# Redesigning a minibinder against a Gordonia DUF7832 protein

The target was a DUF7832 domain-containing protein from Gordonia.

Target sequence: MTYDDAEWHTDSVIDLGLDESAGAIHIAAFMGWACRRGLVPADDHADAIADATSETDRPTGFVATHFVSQINVNNLTPRGNLFAEQCYDAYLRALPGTELMARYDNDYRVPDTWDTVEEIGALLDELYAEWESQGGRLAER

Starting minibinder: RFMFKDFAWYDFMKLLSNIVDEYPGLKDKADAIKDRFRARMRKVPYSDEAEIRRVYEESTQQLEALVAAQ

Computed backbone of the complex, before any changes:
Amino acid sequence: MTYDDAEWHTDSVIDLGLDESAGAIHIAAFMGWACRRGLVPADDHADAIADATSETDRPTGFVATHFVSQINVNNLTPRGNLFAEQCYDAYLRALPGTELMARYDNDYRVPDTWDTVEEIGALLDELYAEWESQGGRLAER
Amino acid sequence: RFMFKDFAWYDFMKLLSNIVDEYPGLKDKADAIKDRFRARMRKVPYSDEAEIRRVYEESTQQLEALVAAQ
């Protein structure tokens, strides 16, 4: 089970005249946030968690190095997978309405920076809290 | 990304990936549908949401028909 892959965005970003790495920024933001929130298995991804904390590399380099620019079931804890299964599509569909994305003429032109990851992380925190309030905790039982 | 056409790309590619993961023997047939989908979508402007939806729905029906034949 793969929730997202930068390859699935290649046609969109090329059609817009952008570098292929632009398709991985929202993936990097999700995985950076997941690393910082304990939703990535520490035993398997200790280096990723350390790099997300120290903000090593640009976010797209981080996600390419540690996750092959993908989000799959092996990259997340059981709780992380429950959240992603139910909310990842909502995350993608909420991005265009954010204040961050309103600042750019093209949604893929958002900066490849850890400040971007932090701003997107605020959206993910809101979605996560809403998911928990609707019984996400109960699904873990 | 985040426009109607971009979501149609994402939704289609995700469905195709999940089908191939479950049914690896369908990869060649699924890739043929993907190549046709890409060729058709390349011709549709971002503003033509009705045509984007039509191409998306027809192409996903082809993928679903592959699975139903298993």
């Amino acid at each position: 089970m793969t929730y997202d892959d930068a390859e699935w965005h290649t046609d969109s970003v090329i059609d817009l005249g952008l570098d292929e790495s632009a398709g991985a920024i929202h993936i990097a933001a999700f995985m950076g946030w997941a690393c910082r929130r304990g939703l990535v298995p520490a035993d398997d991804h200790a280096d990723a968690i350390a790099d997300a904390t120290s903000e090593t590399d640009r976010p797209t380099g981080f996600v390419a190095t540690h996750f092959v620019s993908q989000i799959n079931v092996n990259n997340l804890t059981p709780r992380g997978n429950l959240f992603a299964e139910q909310c990842y599509d909502a995350y993608l569909r909420a991005l265009p309405g954010t204040e961050l994305m309103a600042r750019y003429d093209n949604d893929y032109r958002v900066p490849d920076t850890w400040d971007t990851v932090e701003e997107i992380g605020a959206l993910l925190d809101e979605l996560y809290a809403e998911w928990e309030s609707q019984g996400g905790r109960l699904a873990e039982r | 990304r985040f426009m109607f056409k971009d979501f149609a790309w994402y939704d289609f590619m995700k469905l195709l990936s999940n089908i191939v993961d479950e049914y690896p023997g369908l990869k060649d047939k699924a890739d043929a549908i993907k190549d046709r989908f890409r060729a058709r979508m390349r011709k549709v402007p971002y503003s033509d949401e009705a045509e984007i939806r039509r191409v998306y729905e027809e192409s996903t029906q082809q993928l679903e028909a592959l699975v139903a034949a298993q």

All structures and effects on binding described here were computed, not measured.

## Step 1: R38S

R38S was predicted to bind worse than the starting design, which remained the parent. In the binder's second helix, Arg38 had formed a salt bridge with target Asp11. The short, neutral serine hardly reached that carboxylate, and new contacts at the binder's N-terminus apparently did not compensate.

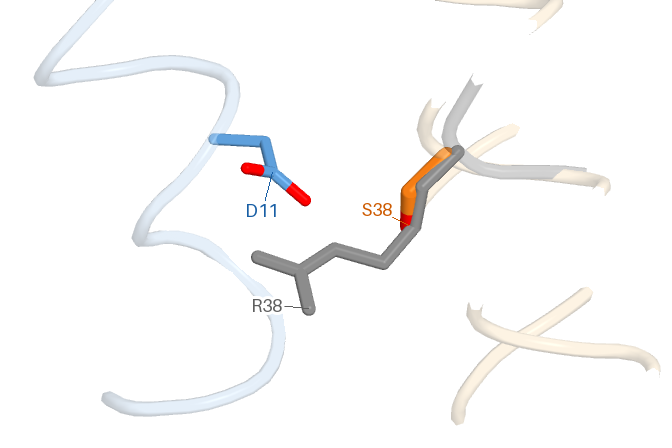
R38S beside target Asp11, with the old side chain in gray, the new one in orange and the target in blue. Each close-up shows one of several predicted models, with close polar atoms joined by dashes; the text goes by what most predictions agree on, which may be fewer bonds.

## Step 2: M13L

M13L was expected to enhance affinity and was carried forward. Both side chains lay against target Trp8 from the binder's first helix, but the less flexible leucine may have fitted the ring better. Next door, binder Lys14 gained contact with target Tyr3, including a hydrogen bond to its backbone.

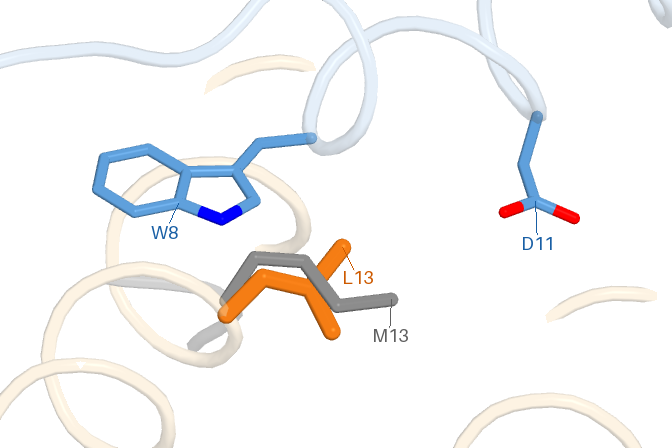
M13L with target Trp8 and Asp11.

## Step 3: F7Y

F7Y left predicted binding about the same and was not kept. Either ring at this first-helix position rested against target Leu92 and Arg93. Tyrosine added a hydrogen bond to the Leu92 backbone, while binder Lys14 lost its bond to target Tyr3, perhaps an even trade.

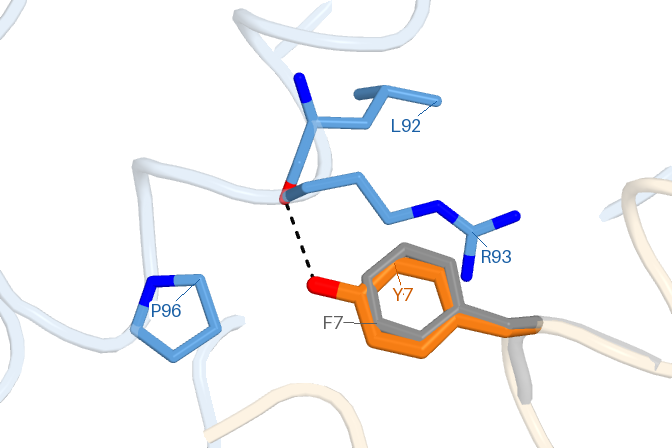
F7Y near target Leu92, Arg93 and Pro96.

## Step 4: D6R/D11Q/L13K/K14I

The predicted effect of D6R/D11Q/L13K/K14I was strongly negative. In the parent's first helix, Asp6 hydrogen-bonded to target Ser12, Leu13 and Lys14 touched target Trp8, and Asp11 and Lys14 formed salt bridges with target Arg93 and Asp89, respectively. The variant could not be placed reliably on the target, and no single substitution could be blamed.

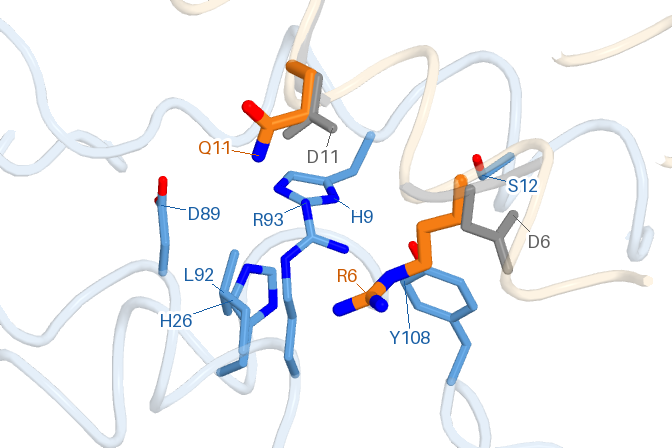
D6R and D11Q, overlaid on the parent's pose, near target Ser12, Asp89 and Arg93.

## Step 5: D11Y

With D11Y, predicted affinity hardly moved, so the parent stayed. Binder Asp11 gave up its salt bridge to target Arg93, but tyrosine hydrogen-bonded to the same arginine and leaned on target Asp89. That may have offset the losses, which included the hydrogen bond from binder Tyr10 to Asp89.

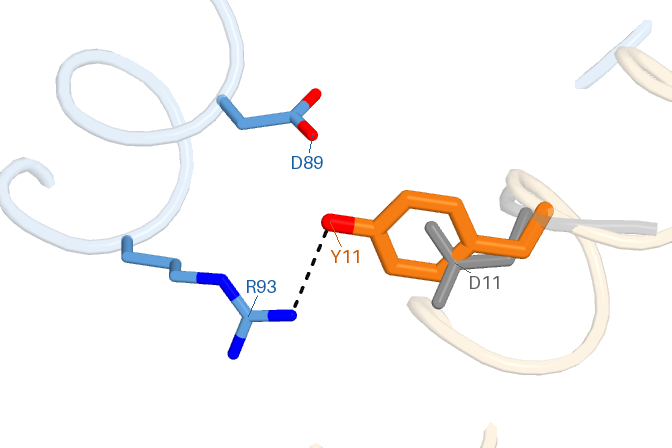
D11Y with target Asp89 and Arg93.

## Step 6: Y10M

Y10M was predicted to bind far more weakly than the parent. From the first helix, binder Tyr10 had touched target Asp4, Trp8, His9 and Leu92 and hydrogen-bonded to Asp89 and the Tyr3 backbone. Methionine, with neither ring nor hydroxyl, kept only His9 and Leu92. Neighboring losses may have added to the cost: binder Asp11 lost its salt bridge to target Arg93, and binder Lys14 let go of Tyr3.

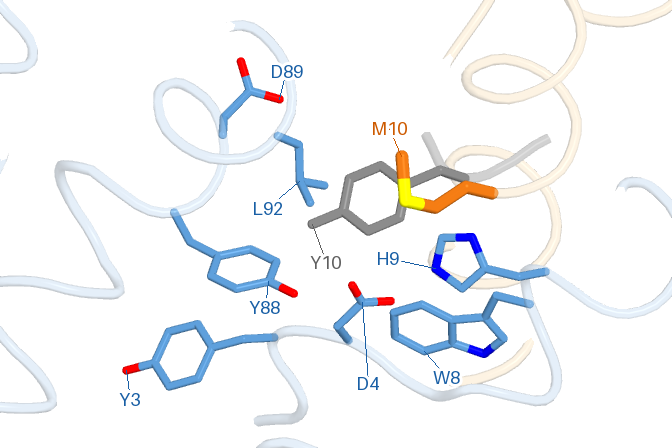
Y10M among target Tyr3, Asp4, Trp8, His9, Asp89 and Leu92.

## Step 7: W9R

W9R was predicted to bind more tightly and joined M13L in the parent. The first-helix tryptophan had lain against target Asp11. Arginine preserved that contact and added a salt bridge to target Asp15, which binder Tyr46 now touched too. A positive charge probably suited this acidic stretch of helix better than a neutral ring.

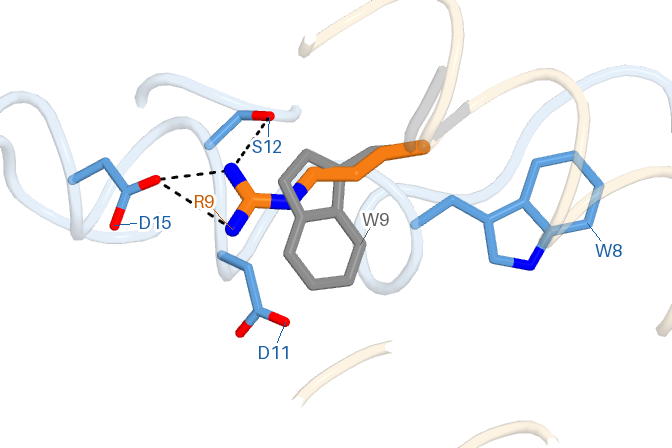
W9R beside target Trp8, Asp11, Ser12 and Asp15.

## Step 8: F2M

The predicted effect of F2M was neutral, and the parent was retained. In the binder's N-terminal loop, Phe2 had reached target His26, Leu92, Leu95 and Tyr108, whereas methionine met only Leu92. The ring apparently contributed less than its contacts suggested.

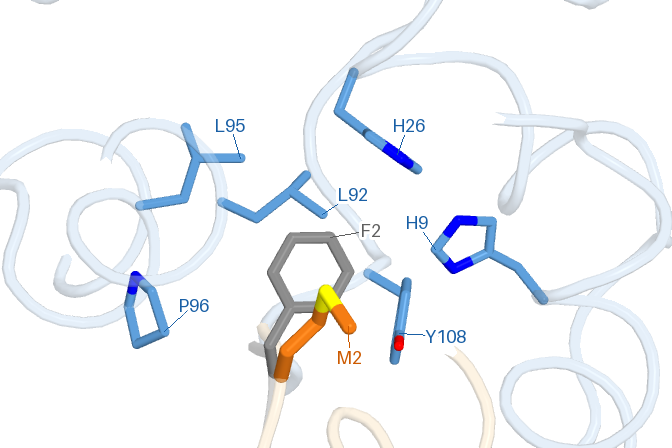
F2M near target His26, Leu92, Leu95 and Tyr108.

## Step 9: F7E/K14R/Y23N/Y56F

F7E/K14R/Y23N/Y56F was expected to bind about as well as the parent and was not adopted. Glutamate at binder position 7 lost the contacts with target Leu92 and Arg93. Arg14, long and positive like lysine, still touched target Tyr3 and Trp8 and paired with Asp89. Binder positions 23, in a loop, and 56, in the third helix, had no lasting contact with the target before or after.

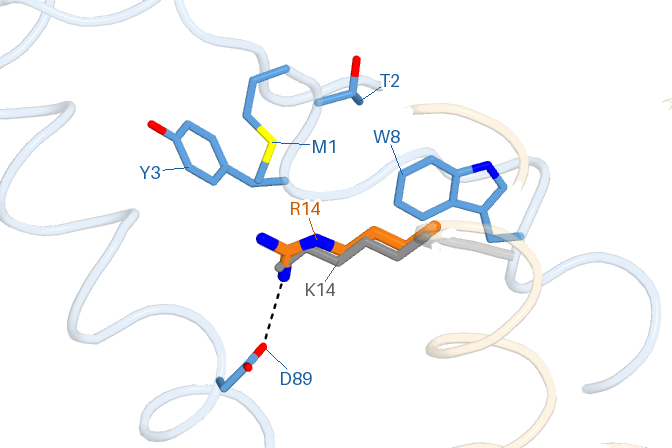
K14R with target Tyr3, Trp8 and Asp89.

## Step 10: Y10I

Y10I made little difference to predicted binding, and tyrosine stayed. Isoleucine touched only target His9, giving up the hydrogen bonds to Tyr3 and Asp89 and the contacts with Asp4, Trp8, Tyr88 and Leu92. These contacts did not explain why isoleucine was tolerated when methionine was not, although the parent had since acquired Arg9.

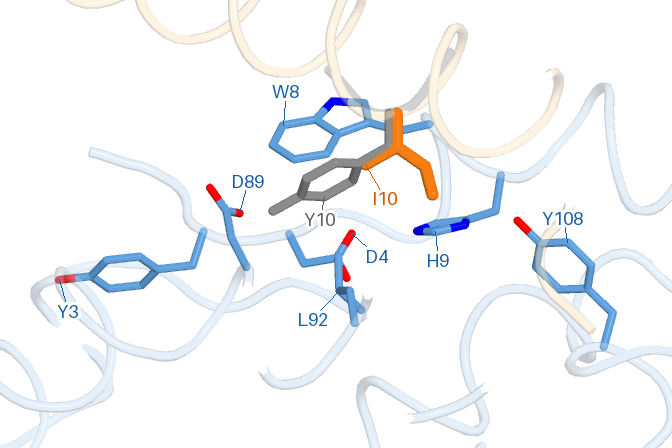
Y10I among target Tyr3, Trp8, His9, Asp89 and Leu92.

## Step 11: D6T

Expected affinity was essentially unchanged by D6T, which was set aside. Threonine maintained the hydrogen bond to target Ser12 and also nestled against Ser12 and Tyr108. This suggested that binder position 6 did not need a negative charge.

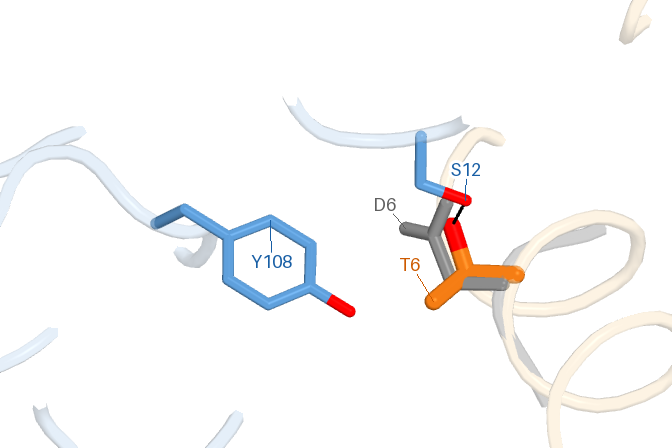
D6T beside target Ser12 and Tyr108.

## Step 12: R9S

R9S was expected to reduce affinity, so the parent kept Arg9. Serine lost both the contact with target Asp11 and the salt bridge to Asp15. Together with step 7, this pointed to the value of reach and positive charge here.

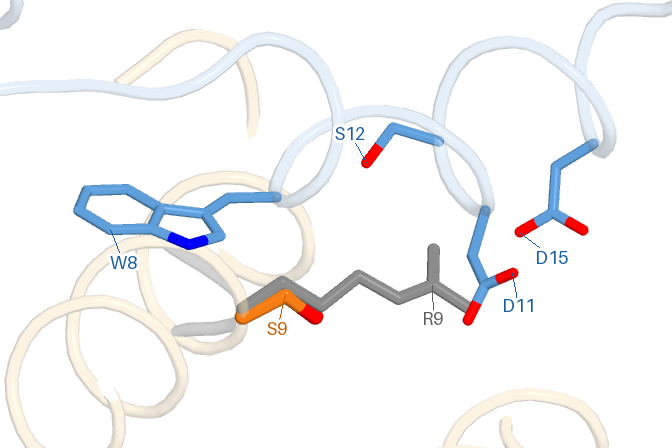
R9S near target Asp11, Ser12 and Asp15.

## Step 13: L13K

On its own, L13K was predicted to bind worse than the parent. Lysine still touched target Trp8, but its charged tip may have been less suited to that spot than a wholly nonpolar side chain. Binder Arg1 and Tyr46 also lost their respective contacts with target Pro96 and Asp15.

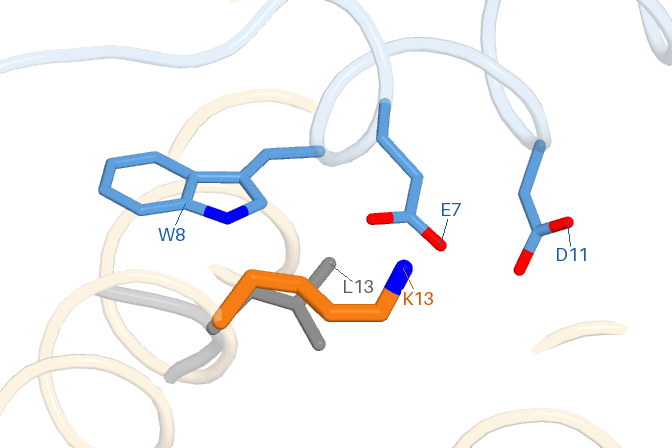
L13K with target Glu7, Trp8 and Asp11.

## Step 14: R38N

R38N had no appreciable predicted effect and was not carried forward. Like serine in step 1, asparagine only grazed target Asp11, but this time binder Arg42 took over the salt bridge. That replacement, or the presence of binder Arg9 by the same aspartate, might explain why Arg38 was now dispensable.

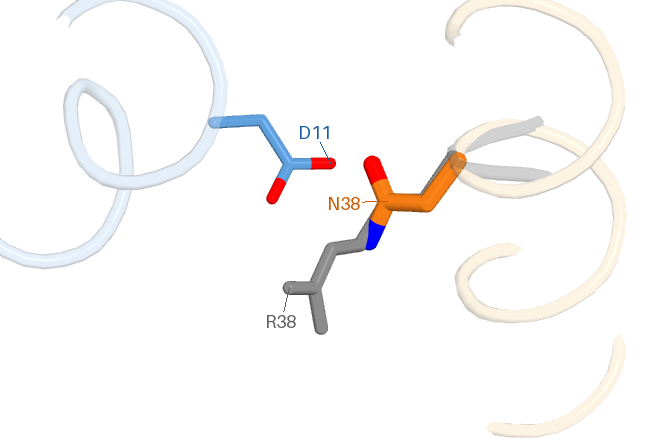
R38N beside target Asp11.

## Step 15: R1V/D11S/L13I/K14Q

R1V/D11S/L13I/K14Q was predicted to bind much worse than the parent. The binder's first residue switched from target Pro96 to Tyr108, while Ile13 and Gln14 stayed against target Trp8. Gln14 also hydrogen-bonded to the backbone of target Tyr3, but the salt bridges from binder positions 11 and 14 to target Arg93 and Asp89 were gone. Losing both was a plausible cause, though these substitutions were not tested separately.

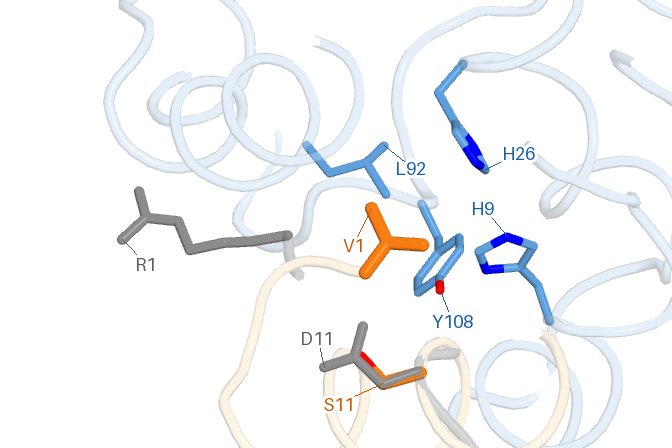
R1V and D11S, with the parent overlaid on the new pose, shown with target His9, His26, Leu92 and Tyr108.

## Step 16: D6W/F7L/R9H/S17F

D6W/F7L/R9H/S17F was expected to reduce affinity sharply and was dropped. Binder Trp6 exchanged the hydrogen bond to target Ser12 for broad contact with His9, His26, Leu92, Leu95, Pro96 and Tyr108. Binder His9 bonded to Ser12 instead, but lacked arginine's salt bridge to target Asp15. Binder Leu7 still met target Leu92 and Arg93, and Phe17 still met target Trp8. The whole binder shifted, so added bulk and lost charge may both have mattered.

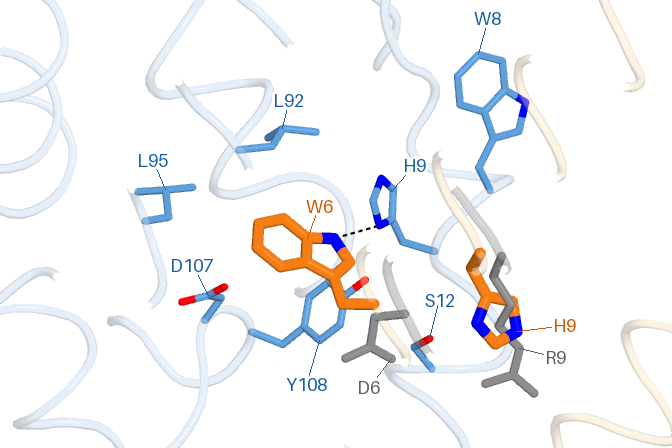
D6W and R9H among target Trp8, His9, Ser12, Leu92 and Tyr108.

## Step 17: F2M/M3S/D21E/D28E

F2M/M3S/D21E/D28E was predicted to bind better and became the parent. Near the end of the binder's first helix, Asp21 had only brushed target Met1 and Thr2. Glutamate, one methylene longer, lay against Met1 and hydrogen-bonded to its backbone and to Thr2.

Binder Met2 kept only target Tyr108 among phenylalanine's partners, but its backbone hydrogen-bonded to target Asp107. Binder positions 3, in the loop, and 28, in the second helix, made no persistent target contact in either form. Since F2M alone had been neutral, D21E was a plausible contributor, but no variant isolated it.

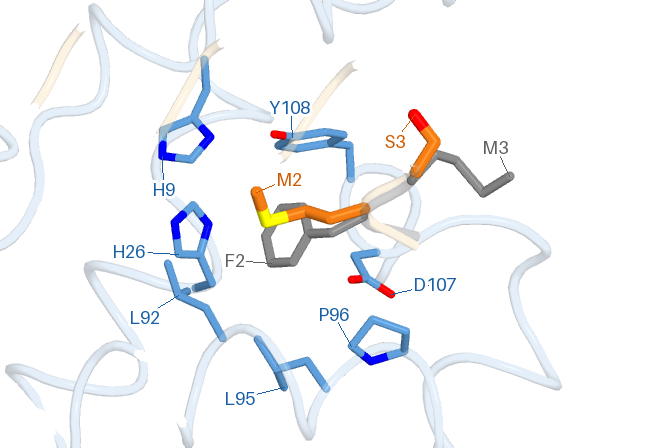
F2M and M3S near target His26, Leu92, Asp107 and Tyr108.

## The best design: F2M/M3S/W9R/M13L/D21E/D28E

The design from step 17 was the best overall. It was predicted to bind far better than the start, with a confidently modelled interface.

Final sequence: RMSFKDFARYDFLKLLSNIVEEYPGLKEKADAIKDRFRARMRKVPYSDEAEIRRVYEESTQQLEALVAAQ

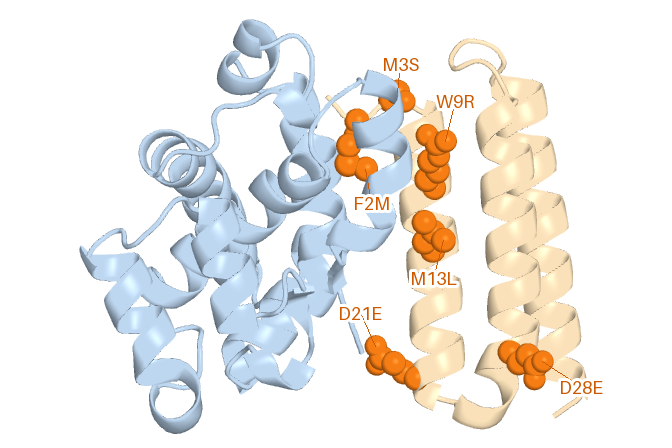
The final complex, with the target in pale blue, the binder in pale orange and side chains that differ from the start as orange spheres.

## What this target wants from a binder

The predictions favored an interface carried by the binder's first helix, with nonpolar contact at target Trp8 and complementary charges around it. The clearest preferences were leucine at binder position 13, against Trp8, and arginine at position 9, facing target Asp11 and Asp15. An arginine paired with target Asp11, from binder position 38 or 42, also seemed useful. Glutamate at position 21 reached the target's N-terminus, though its support came only from a combined change.

Elsewhere on the binder, the predictions accepted a small hydrogen-bonding residue at position 6, a partner for target Arg93 at 11, and lysine or arginine at 14, although Lys14 had no salt bridge in the final model. Tyr10 made extensive contacts and was risky to replace: isoleucine was tolerated, but methionine was costly. Positions 2 and 7 were more forgiving.

The predictions argued against serine at position 9, lysine at 13, and leaving target Asp11 without a positive partner. Combinations that removed the charges at both 11 and 14, or put bulky rings at 6 and 17 while replacing Arg9, also fared very poorly.